The target was a DUF4174 domain-containing protein from Psychroserpens.

Target sequence: MKLHNILLCSLITFLSFQMNAQDLLKHQWKDRVLLIATNNTNTPKFQNQLKTLQNQEKNLKYRKLIIYQITPSYYSQRVSEENKWTKRPELYQKMKTNDNTFEVILIGLDGGEKLRQNELLTTNKLFAIIDGMPMRRAETGNKN

Starting binder sequence: QEVSDELYRTVLRNARETLRELRERNPERARELERRLREVEGSRRAVAEVVREYGNLVYPKGIWA

This is the structural model for those sequences.
């Protein structure tokens, strides 16, 4: 394998680090990530977003989708009542781009941002976006 | 390599589809993709990154993977 091509691919990976938080790099080429960002976890929109994802474990796992809750000071990789909050203010600072109280961000297998919105993301829309991806269709063997 | 066997087979399947689309739309880019894939064939991650780059040319940015 040619060395300069490996160095070029390493540069591309480094640029992906600059666009995505380092905490999320472990998911590249392994998982899709949905970030649910809020500056107030008690708001109805945030709580309703969590509710839409409850009891969806099989559907999320089928699509390799990992859920993150992120706040200005903490994040949790769970949507269950057994949240484990990890202090990491950089994650929110890097990923949240506005002062809105709520934002959802979908990151694909390649580490790229696929969706960013301030409204609740329904599971119908979430799954439709993922199921329409060429790589998702290749994952399931469905070429239609 | 952290790219699993299952995901790598998926990358290769998508690469074949991407090549088919490029051959119709932009044969020069298709030949370029084939050359780039040969240059990195010893690294699963490098292959995935190349396929991603060319997949983004064929499919709307933001929805490939």

All structures and effects on binding described here were predicted by computer, and none was measured in a lab.

## Design 1: R13N and R52Y

With R13N and R52Y, the binder was predicted to bind much worse than the starting design. Its Arg13, in helix 1, had hydrogen bonded to the backbone of target Ala138, while Arg52, in helix 3, lay against target Trp29 and Asp110. Asparagine may have been too short or tyrosine too rigid, but the mutant could not be placed reliably enough to tell.

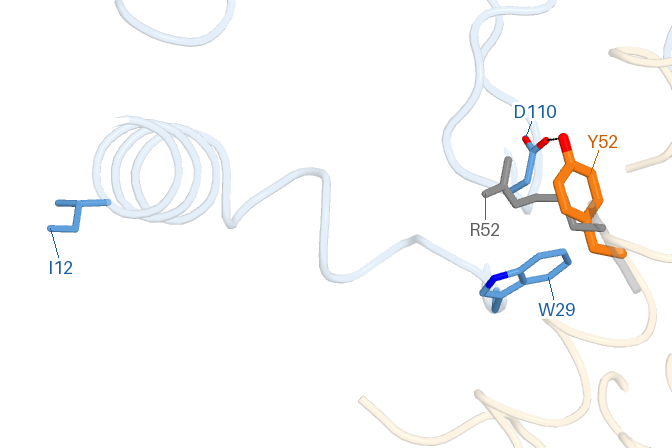
R52Y near target Ile12, Trp29 and Asp110, with the old side chain gray, the new one orange and target residues blue. Here and below, any dashes link polar atoms that lie close in one sampled model; the discussion ignores those that don't recur across predictions.

## Design 2: T10F and G62R

Combining T10F with G62R decreased predicted affinity sharply. Binder Thr10 had nestled against Met135, Ala138 and Glu139 on a target helix, and Gly62, in the binder's C-terminal loop, had grazed target Lys114. No dependable complex emerged. Both mutations added bulk, so crowding was plausible at either site.

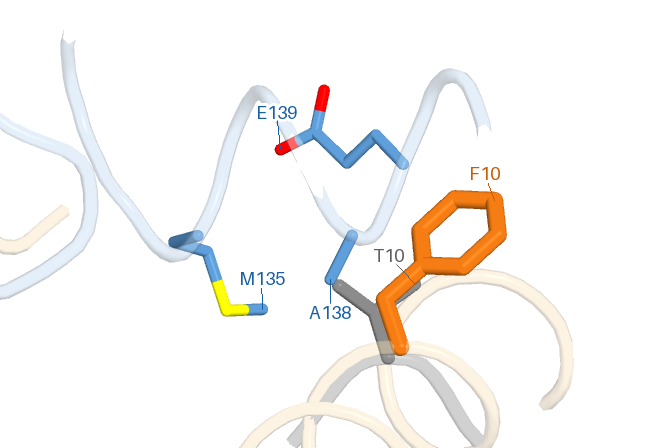
T10F beside target Met135, Ala138 and Glu139.

## Design 3: T18I

T18I left predicted binding essentially unchanged. Neither side chain at this helix 1 position touched the target consistently, so the extra hydrophobic surface had nothing there to cover. Binder Leu7 picked up a contact with target Met135, but the starting design remained the best design so far.

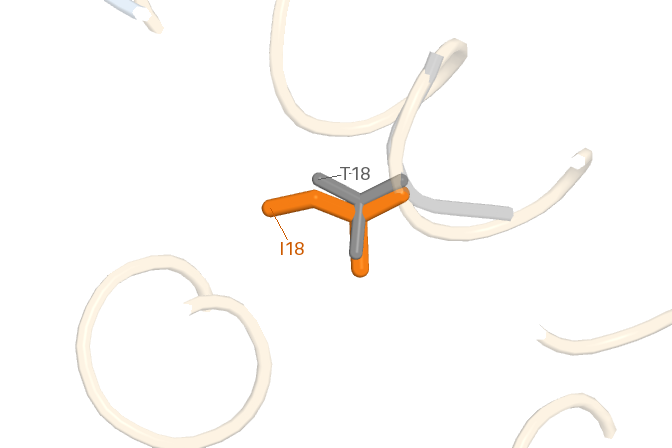
T18I, with no target residue close enough to draw.

## Design 4: N14W and E17D

The predicted effect of N14W and E17D, both in helix 1, was negative. Binder Asn14 had rested on target Met135, whereas Glu17 had no lasting partner. The mutant's position on the target was uncertain. Tryptophan may have been too large to fit beside Met135, though aspartate, a poorer helix former than glutamate, could also have contributed.

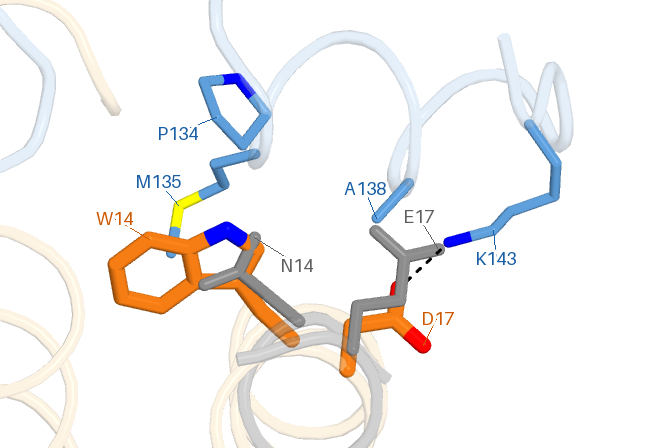
N14W and E17D near target Pro134, Met135, Ala138 and Lys143.

## Design 5: L7N and R45H

A design carrying L7N and R45H was predicted to bind worse. In helix 1, Asn7 kept leucine's contact with target Trp29 and added hydrogen bonds to that residue's backbone and to target Lys64. In helix 3, the shorter His45 only brushed the target, losing arginine's hydrogen bond to target Gln28. The binder also moved, and the new polar contacts apparently did not make up for these changes.

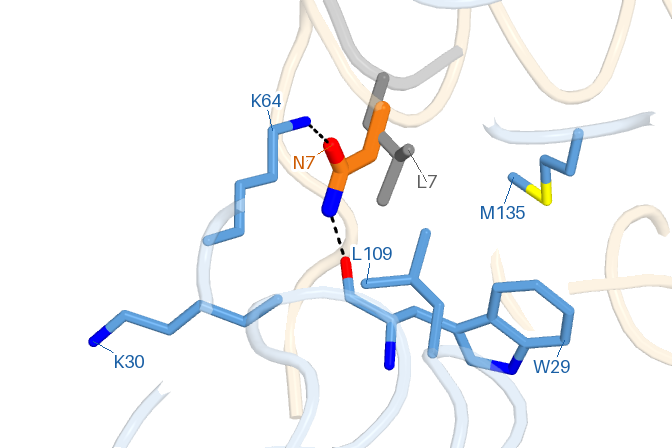
L7N among target Trp29, Lys30, Lys64, Leu109 and Met135.

## Design 6: L7E and N14A

Predicted affinity increased with L7E and N14A, making this the best design so far. Binder Glu7 still leaned on target Trp29, as the nonpolar stem of a glutamate can, and Ala14 touched both Trp29 and Met135.

The binder settled differently. Its Val11 reached target Trp29, Arg13 reached Met135 and Asn56 hydrogen bonded to Asp110, while Thr10 left its patch on the target helix. Small, helix-favoring alanine may have allowed a closer fit, but neither mutation was tested alone. Both were carried forward.

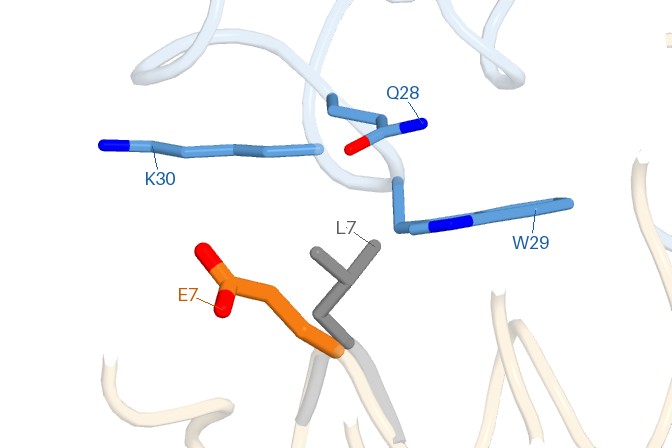
L7E near target Gln28, Trp29 and Lys30, with the old binder laid onto the new pose.

## Design 7: E7W and A14Q

E7W together with A14Q had a strongly negative predicted effect. Despite its large ring, binder Trp7 found no partner beyond target Trp29, and Gln14 kept Met135 but lost Trp29. Binder Thr10 regained target Met135, while Asn56 lost its hydrogen bond to Asp110. Larger side chains may have kept helix 1 from seating well.

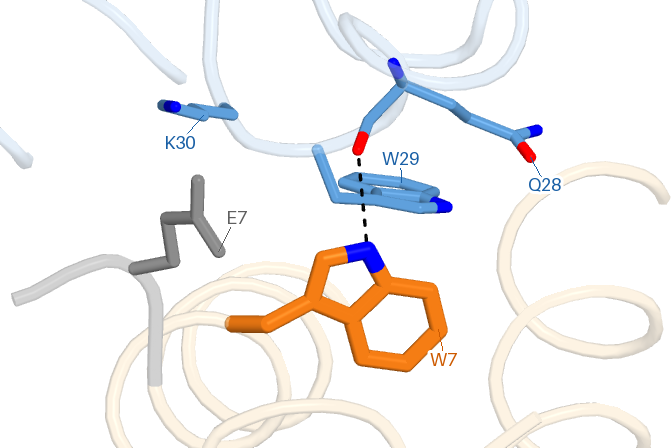
E7W beside target Gln28, Trp29 and Lys30.

## Design 8: T10F and I63F

With T10F and I63F, predicted affinity fell far below that of the best design so far. In that design, binder Thr10 touched target Trp29, and Ile63, in the C-terminal loop, touched target Met133. The mutant had no trustworthy placement. T10F had now appeared in two large losses, which suggested limited room at position 10, although it had a companion mutation each time.

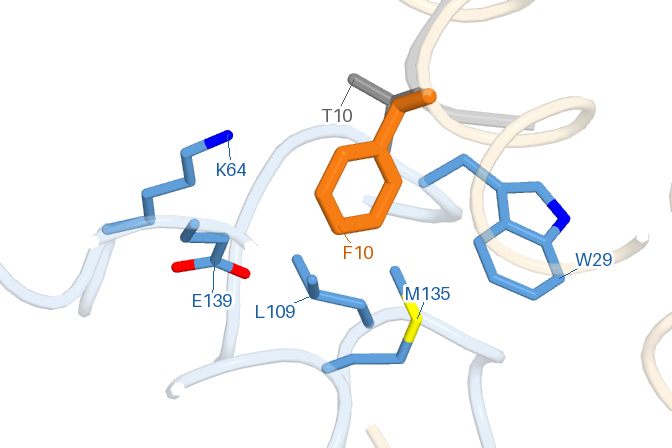
T10F among target Trp29, Lys64, Leu109, Met135 and Glu139.

## Design 9: I63R

On its own, I63R was predicted to bind better, and it was kept in the new best design so far. Where isoleucine had reached only target Met133, arginine lay along Lys114, Ile129 and Met133 and hydrogen bonded to the Lys114 backbone. Its long stem and polar tip probably suited a site offering both nonpolar side chains and an exposed strand backbone.

Binder Thr10 also returned to target Met135, Ala138 and Glu139. The gain came despite lost contacts between binder Arg13 and Met135, Ala14 and Trp29, and Asn56 and Asp110.

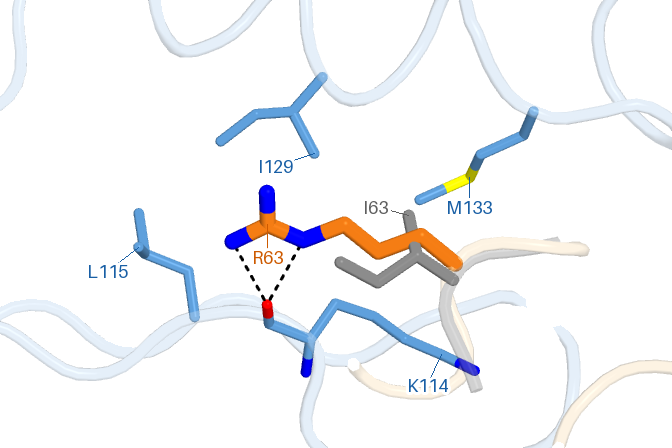
I63R beside target Lys114, Leu115, Ile129 and Met133.

## Design 10: T10E and W64F

The pair T10E and W64F was predicted to bind far worse, and the model could not settle on a complex. Binder Trp64, in the C-terminal loop, had touched target Trp29, Asp110, Pro134 and Met135, hydrogen bonding to Asp110 and, backbone to backbone, to Met135. Phenylalanine is smaller and lacks the ring NH, while Glu10 would have brought a negative charge near target Glu139. Either could explain the loss.

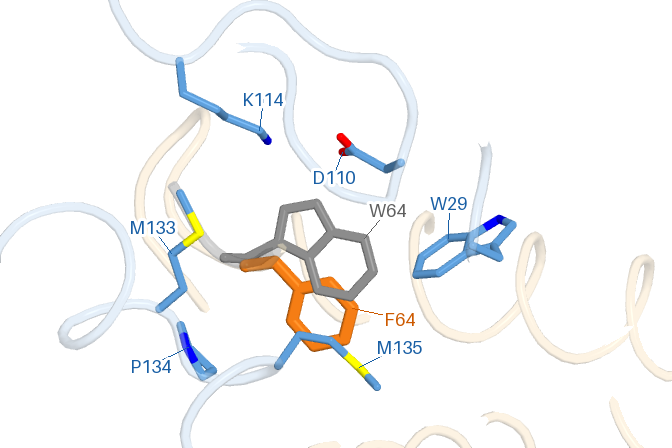
W64F among target Trp29, Asp110, Lys114, Met133, Pro134 and Met135.

## Design 11: E17K and N56H

Introducing E17K and N56H caused a large decrease in predicted affinity. By this stage binder Glu17 lay against target Pro134 and formed a salt bridge with Arg137, and lysine kept only the Pro134 contact. In helix 3, His56 hydrogen bonded to target Asp110, which asparagine had only skimmed.

Binder Arg13 gained target Met135, but Val11 lost it, and Thr10 lost Ala138 and Glu139. The charge reversal was a likely contributor, though not separable from N56H here.

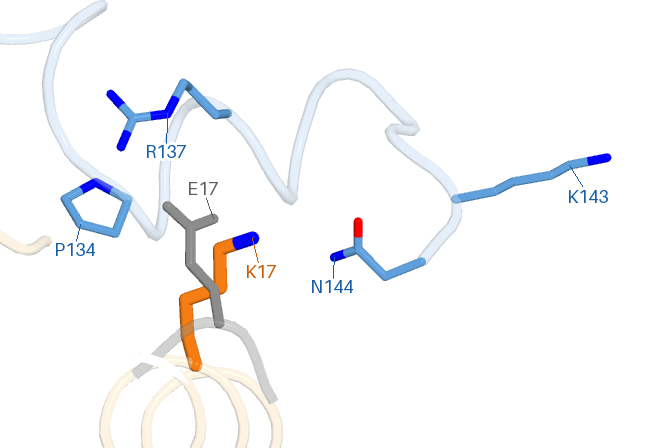
E17K near target Pro134, Arg137, Lys143 and Asn144.

## Design 12: D5E and K61F

The predicted effect of D5E and K61F was positive, and both were carried into the new best design so far. The contacts did not explain why. Binder position 5, in helix 1, stayed clear of the target, and loop position 61 only grazed target Glu113 and Lys114 before and after. Glutamate may have steadied the helix, or removing a positive charge near Lys114 may have helped.

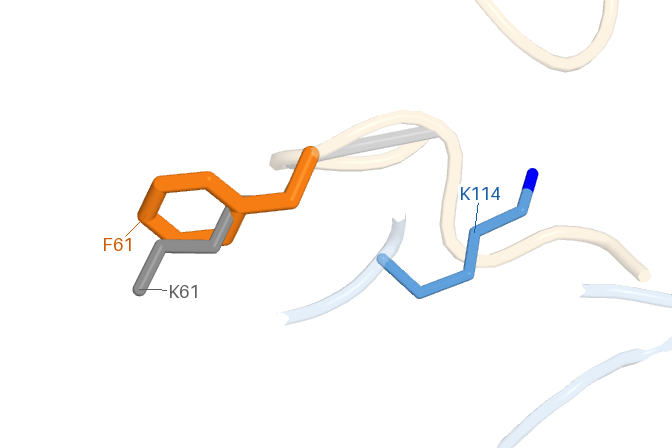
K61F near target Lys114.

## Design 13: R13K and R52M

R13K with R52M had a neutral predicted effect, so neither was kept. Binder Lys13 still touched target Ala138 and Met52 still touched Asp110, but each lost arginine's hydrogen bond to its partner's backbone. Meanwhile, target Lys30 gained a salt bridge with binder Glu7 and a hydrogen bond with the backbone of binder Glu2. The lost bonds were either dispensable or offset by these new ones.

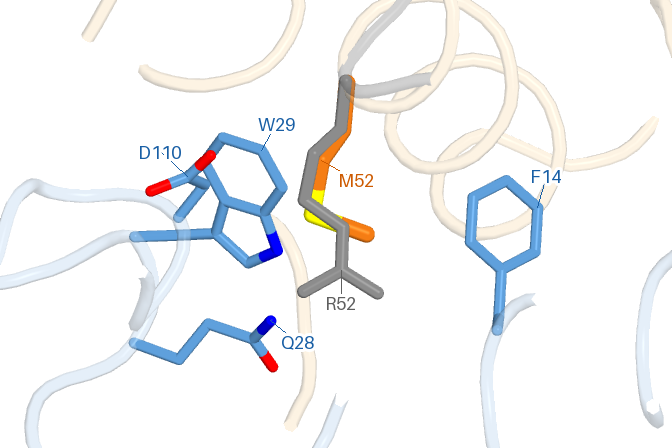
R52M near target Phe14, Gln28, Trp29 and Asp110, with the old binder laid onto the new pose.

## Design 14: R13M and R63I

Predicted affinity decreased steeply with R13M and R63I. Binder Met13 spread across target Met135, Ala138, Glu139 and Asn142 but lost the hydrogen bond to Ala138. Ile63 again touched only target Met133, giving up Lys114 and Ile129.

The binder shifted, bringing its Thr10 and Ala14 onto target Trp29 as Val3 left it, and Thr10 came off Met135 and Ala138. Undoing the favorable I63R probably accounted for part of the loss, with R13M's share unknown.

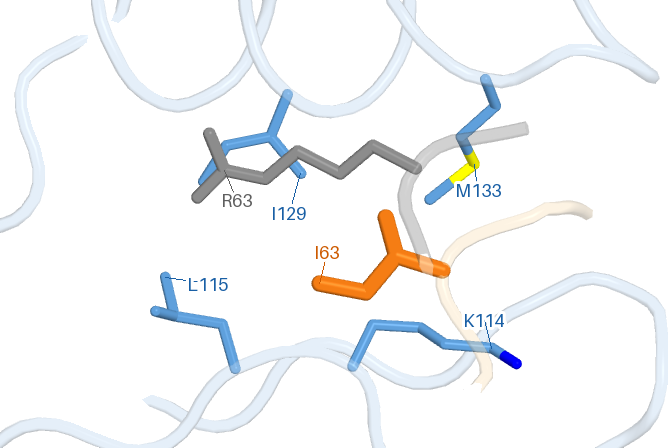
R63I beside target Lys114, Leu115, Ile129 and Met133.

## Design 15: E7D and G62W

The design with E7D and G62W was predicted to bind much worse and had no reliable docked structure. Aspartate offered a shorter stem to lay against target Trp29. Binder Gly62 had been hydrogen bonding through its backbone to target Lys114, and a side chain there may have obstructed the loop. That would also fit the earlier result with G62R, though neither mutation was isolated.

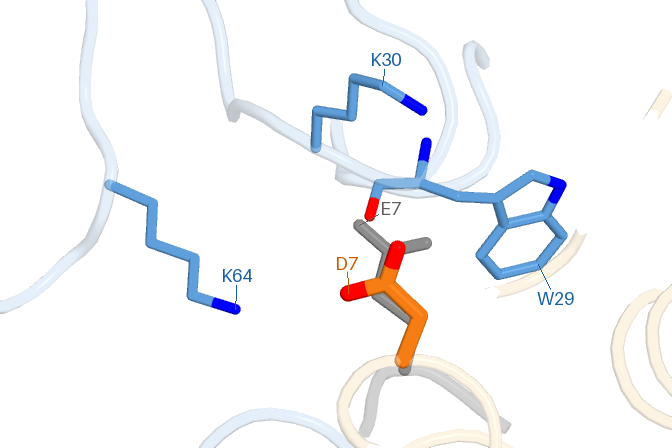
E7D near target Trp29, Lys30 and Lys64, with the variant laid onto the earlier design's pose.

## Design 16: E2P

E2P alone had a strongly negative predicted effect. Glu2, in the binder's N-terminal loop, had only brushed target Trp29, and proline made no persistent contact. Binder Glu7 gained target Lys30, but Val3 lost Trp29, Thr10 lost Ala138 and Ala14 lost Pro134. Proline's constrained backbone may have redirected the N-terminus and disturbed the seating of helix 1.

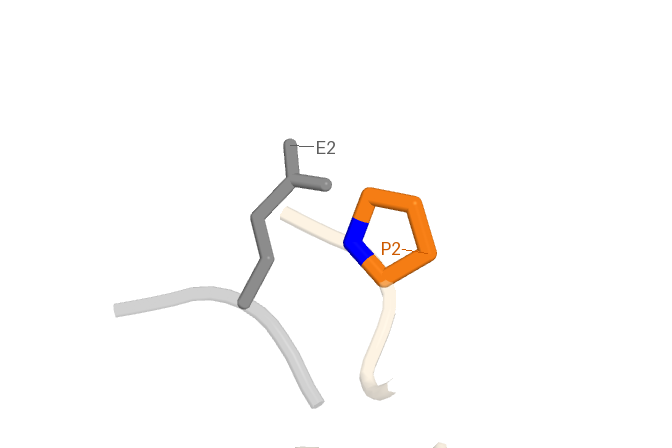
E2P, with the old binder laid onto the new pose and no target residue close enough to draw.

## Design 17: E7Q and A14H

E7Q plus A14H lowered predicted affinity greatly. Binder Gln7 stayed against target Trp29 and hydrogen bonded to the Gln28 backbone, while His14 touched Trp29, Leu109 and Met135 but left Pro134.

In the altered arrangement, binder Arg52 reached target Trp29 and Asn56 bonded to Asp110. However, Val3 lost Trp29, Thr10 lost Met135 and Ala138, and Arg13 came close to the like-charged target Lys64. A bulkier residue at position 14 may have displaced the helix, though E7Q could share responsibility.

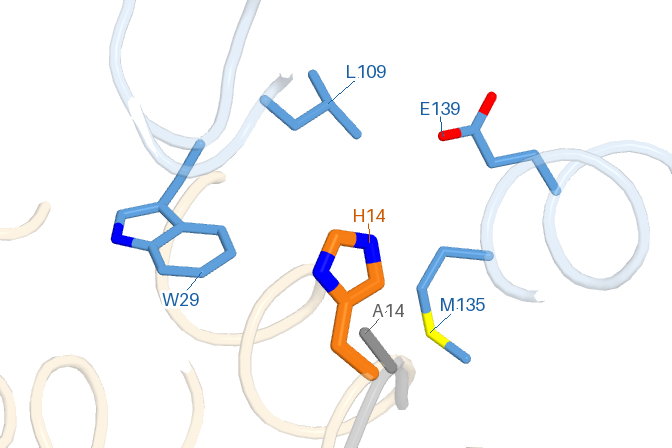
A14H among target Trp29, Leu109, Met135 and Glu139, with the old binder laid onto the new pose.

## Design 18: E17K

By itself, E17K was predicted to bind worse. Binder Lys17 kept target Pro134 and gained a contact and hydrogen bond with the Asn144 backbone region, but the salt bridge with Arg137 became a close pairing of positive charges. This supported a preference for negative charge here. The loss was milder than in design 11, hinting that N56H had added to it, although the parent designs differed.

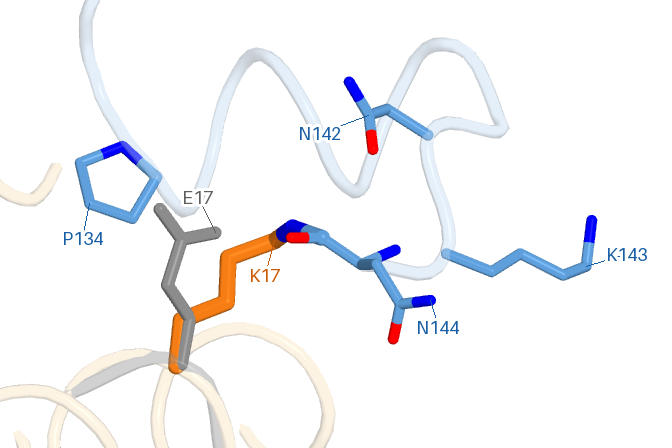
E17K near target Pro134, Asn142, Lys143 and Asn144, with the old binder laid onto the new pose.

## What the predictions favored

Design 12 was the best overall, carrying D5E, L7E, N14A, K61F and I63R. It was predicted to bind far better than the starting design, with a confidently modelled interface.

Final binder sequence: QEVSEEEYRTVLRAARETLRELRERNPERARELERRLREVEGSRRAVAEVVREYGNLVYPFGRWA

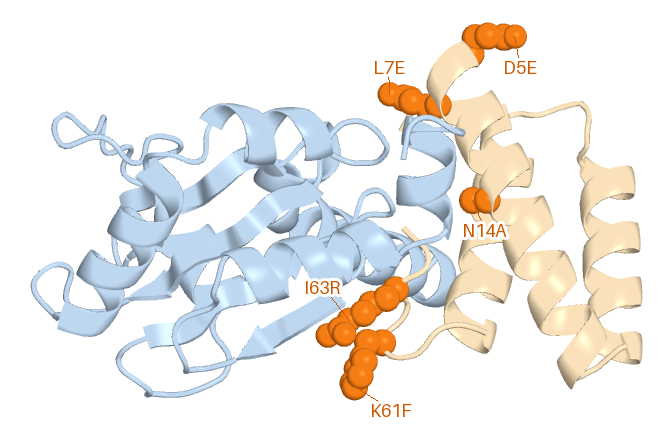
The whole final complex, with the target pale blue, the binder pale orange and side chains that differ from the start as orange spheres.

The predictions favored a binder that covered target Trp29 and the helix from Pro134 to Glu139. Binder Val3, Glu7, Val11 and Ala48 surrounded Trp29, while compact Thr10 and Ala14 fitted against the target helix. Single mutations gave the clearest support for an acidic residue at binder position 17, facing target Arg137, and for arginine at 63, spanning target Lys114, Ile129 and Met133.

The rest of the binder's C-terminal loop completed the interface. Tyr59 touched target Pro134, the Gly62 backbone bonded to Lys114, and the Ala65 backbone bonded to Arg32 and Leu109. The large ring of Trp64 linked target Trp29, Asp110, Pro134 and Met135. Binder positions 13 and 52, facing target Ala138 and Asp110, accepted long, flexible side chains, with arginine or the lysine and methionine pair faring about equally.

The predictions argued most directly against proline at binder position 2 and lysine at 17. With less certainty, because the mutations came in pairs, they disfavored larger residues at 10, 14 and 62, and replacing Glu7 or Trp64. New hydrogen bonds often appeared in designs predicted to bind worse, so the favored approach was to preserve the fit of helix 1 and the C-terminal loop before adding contacts.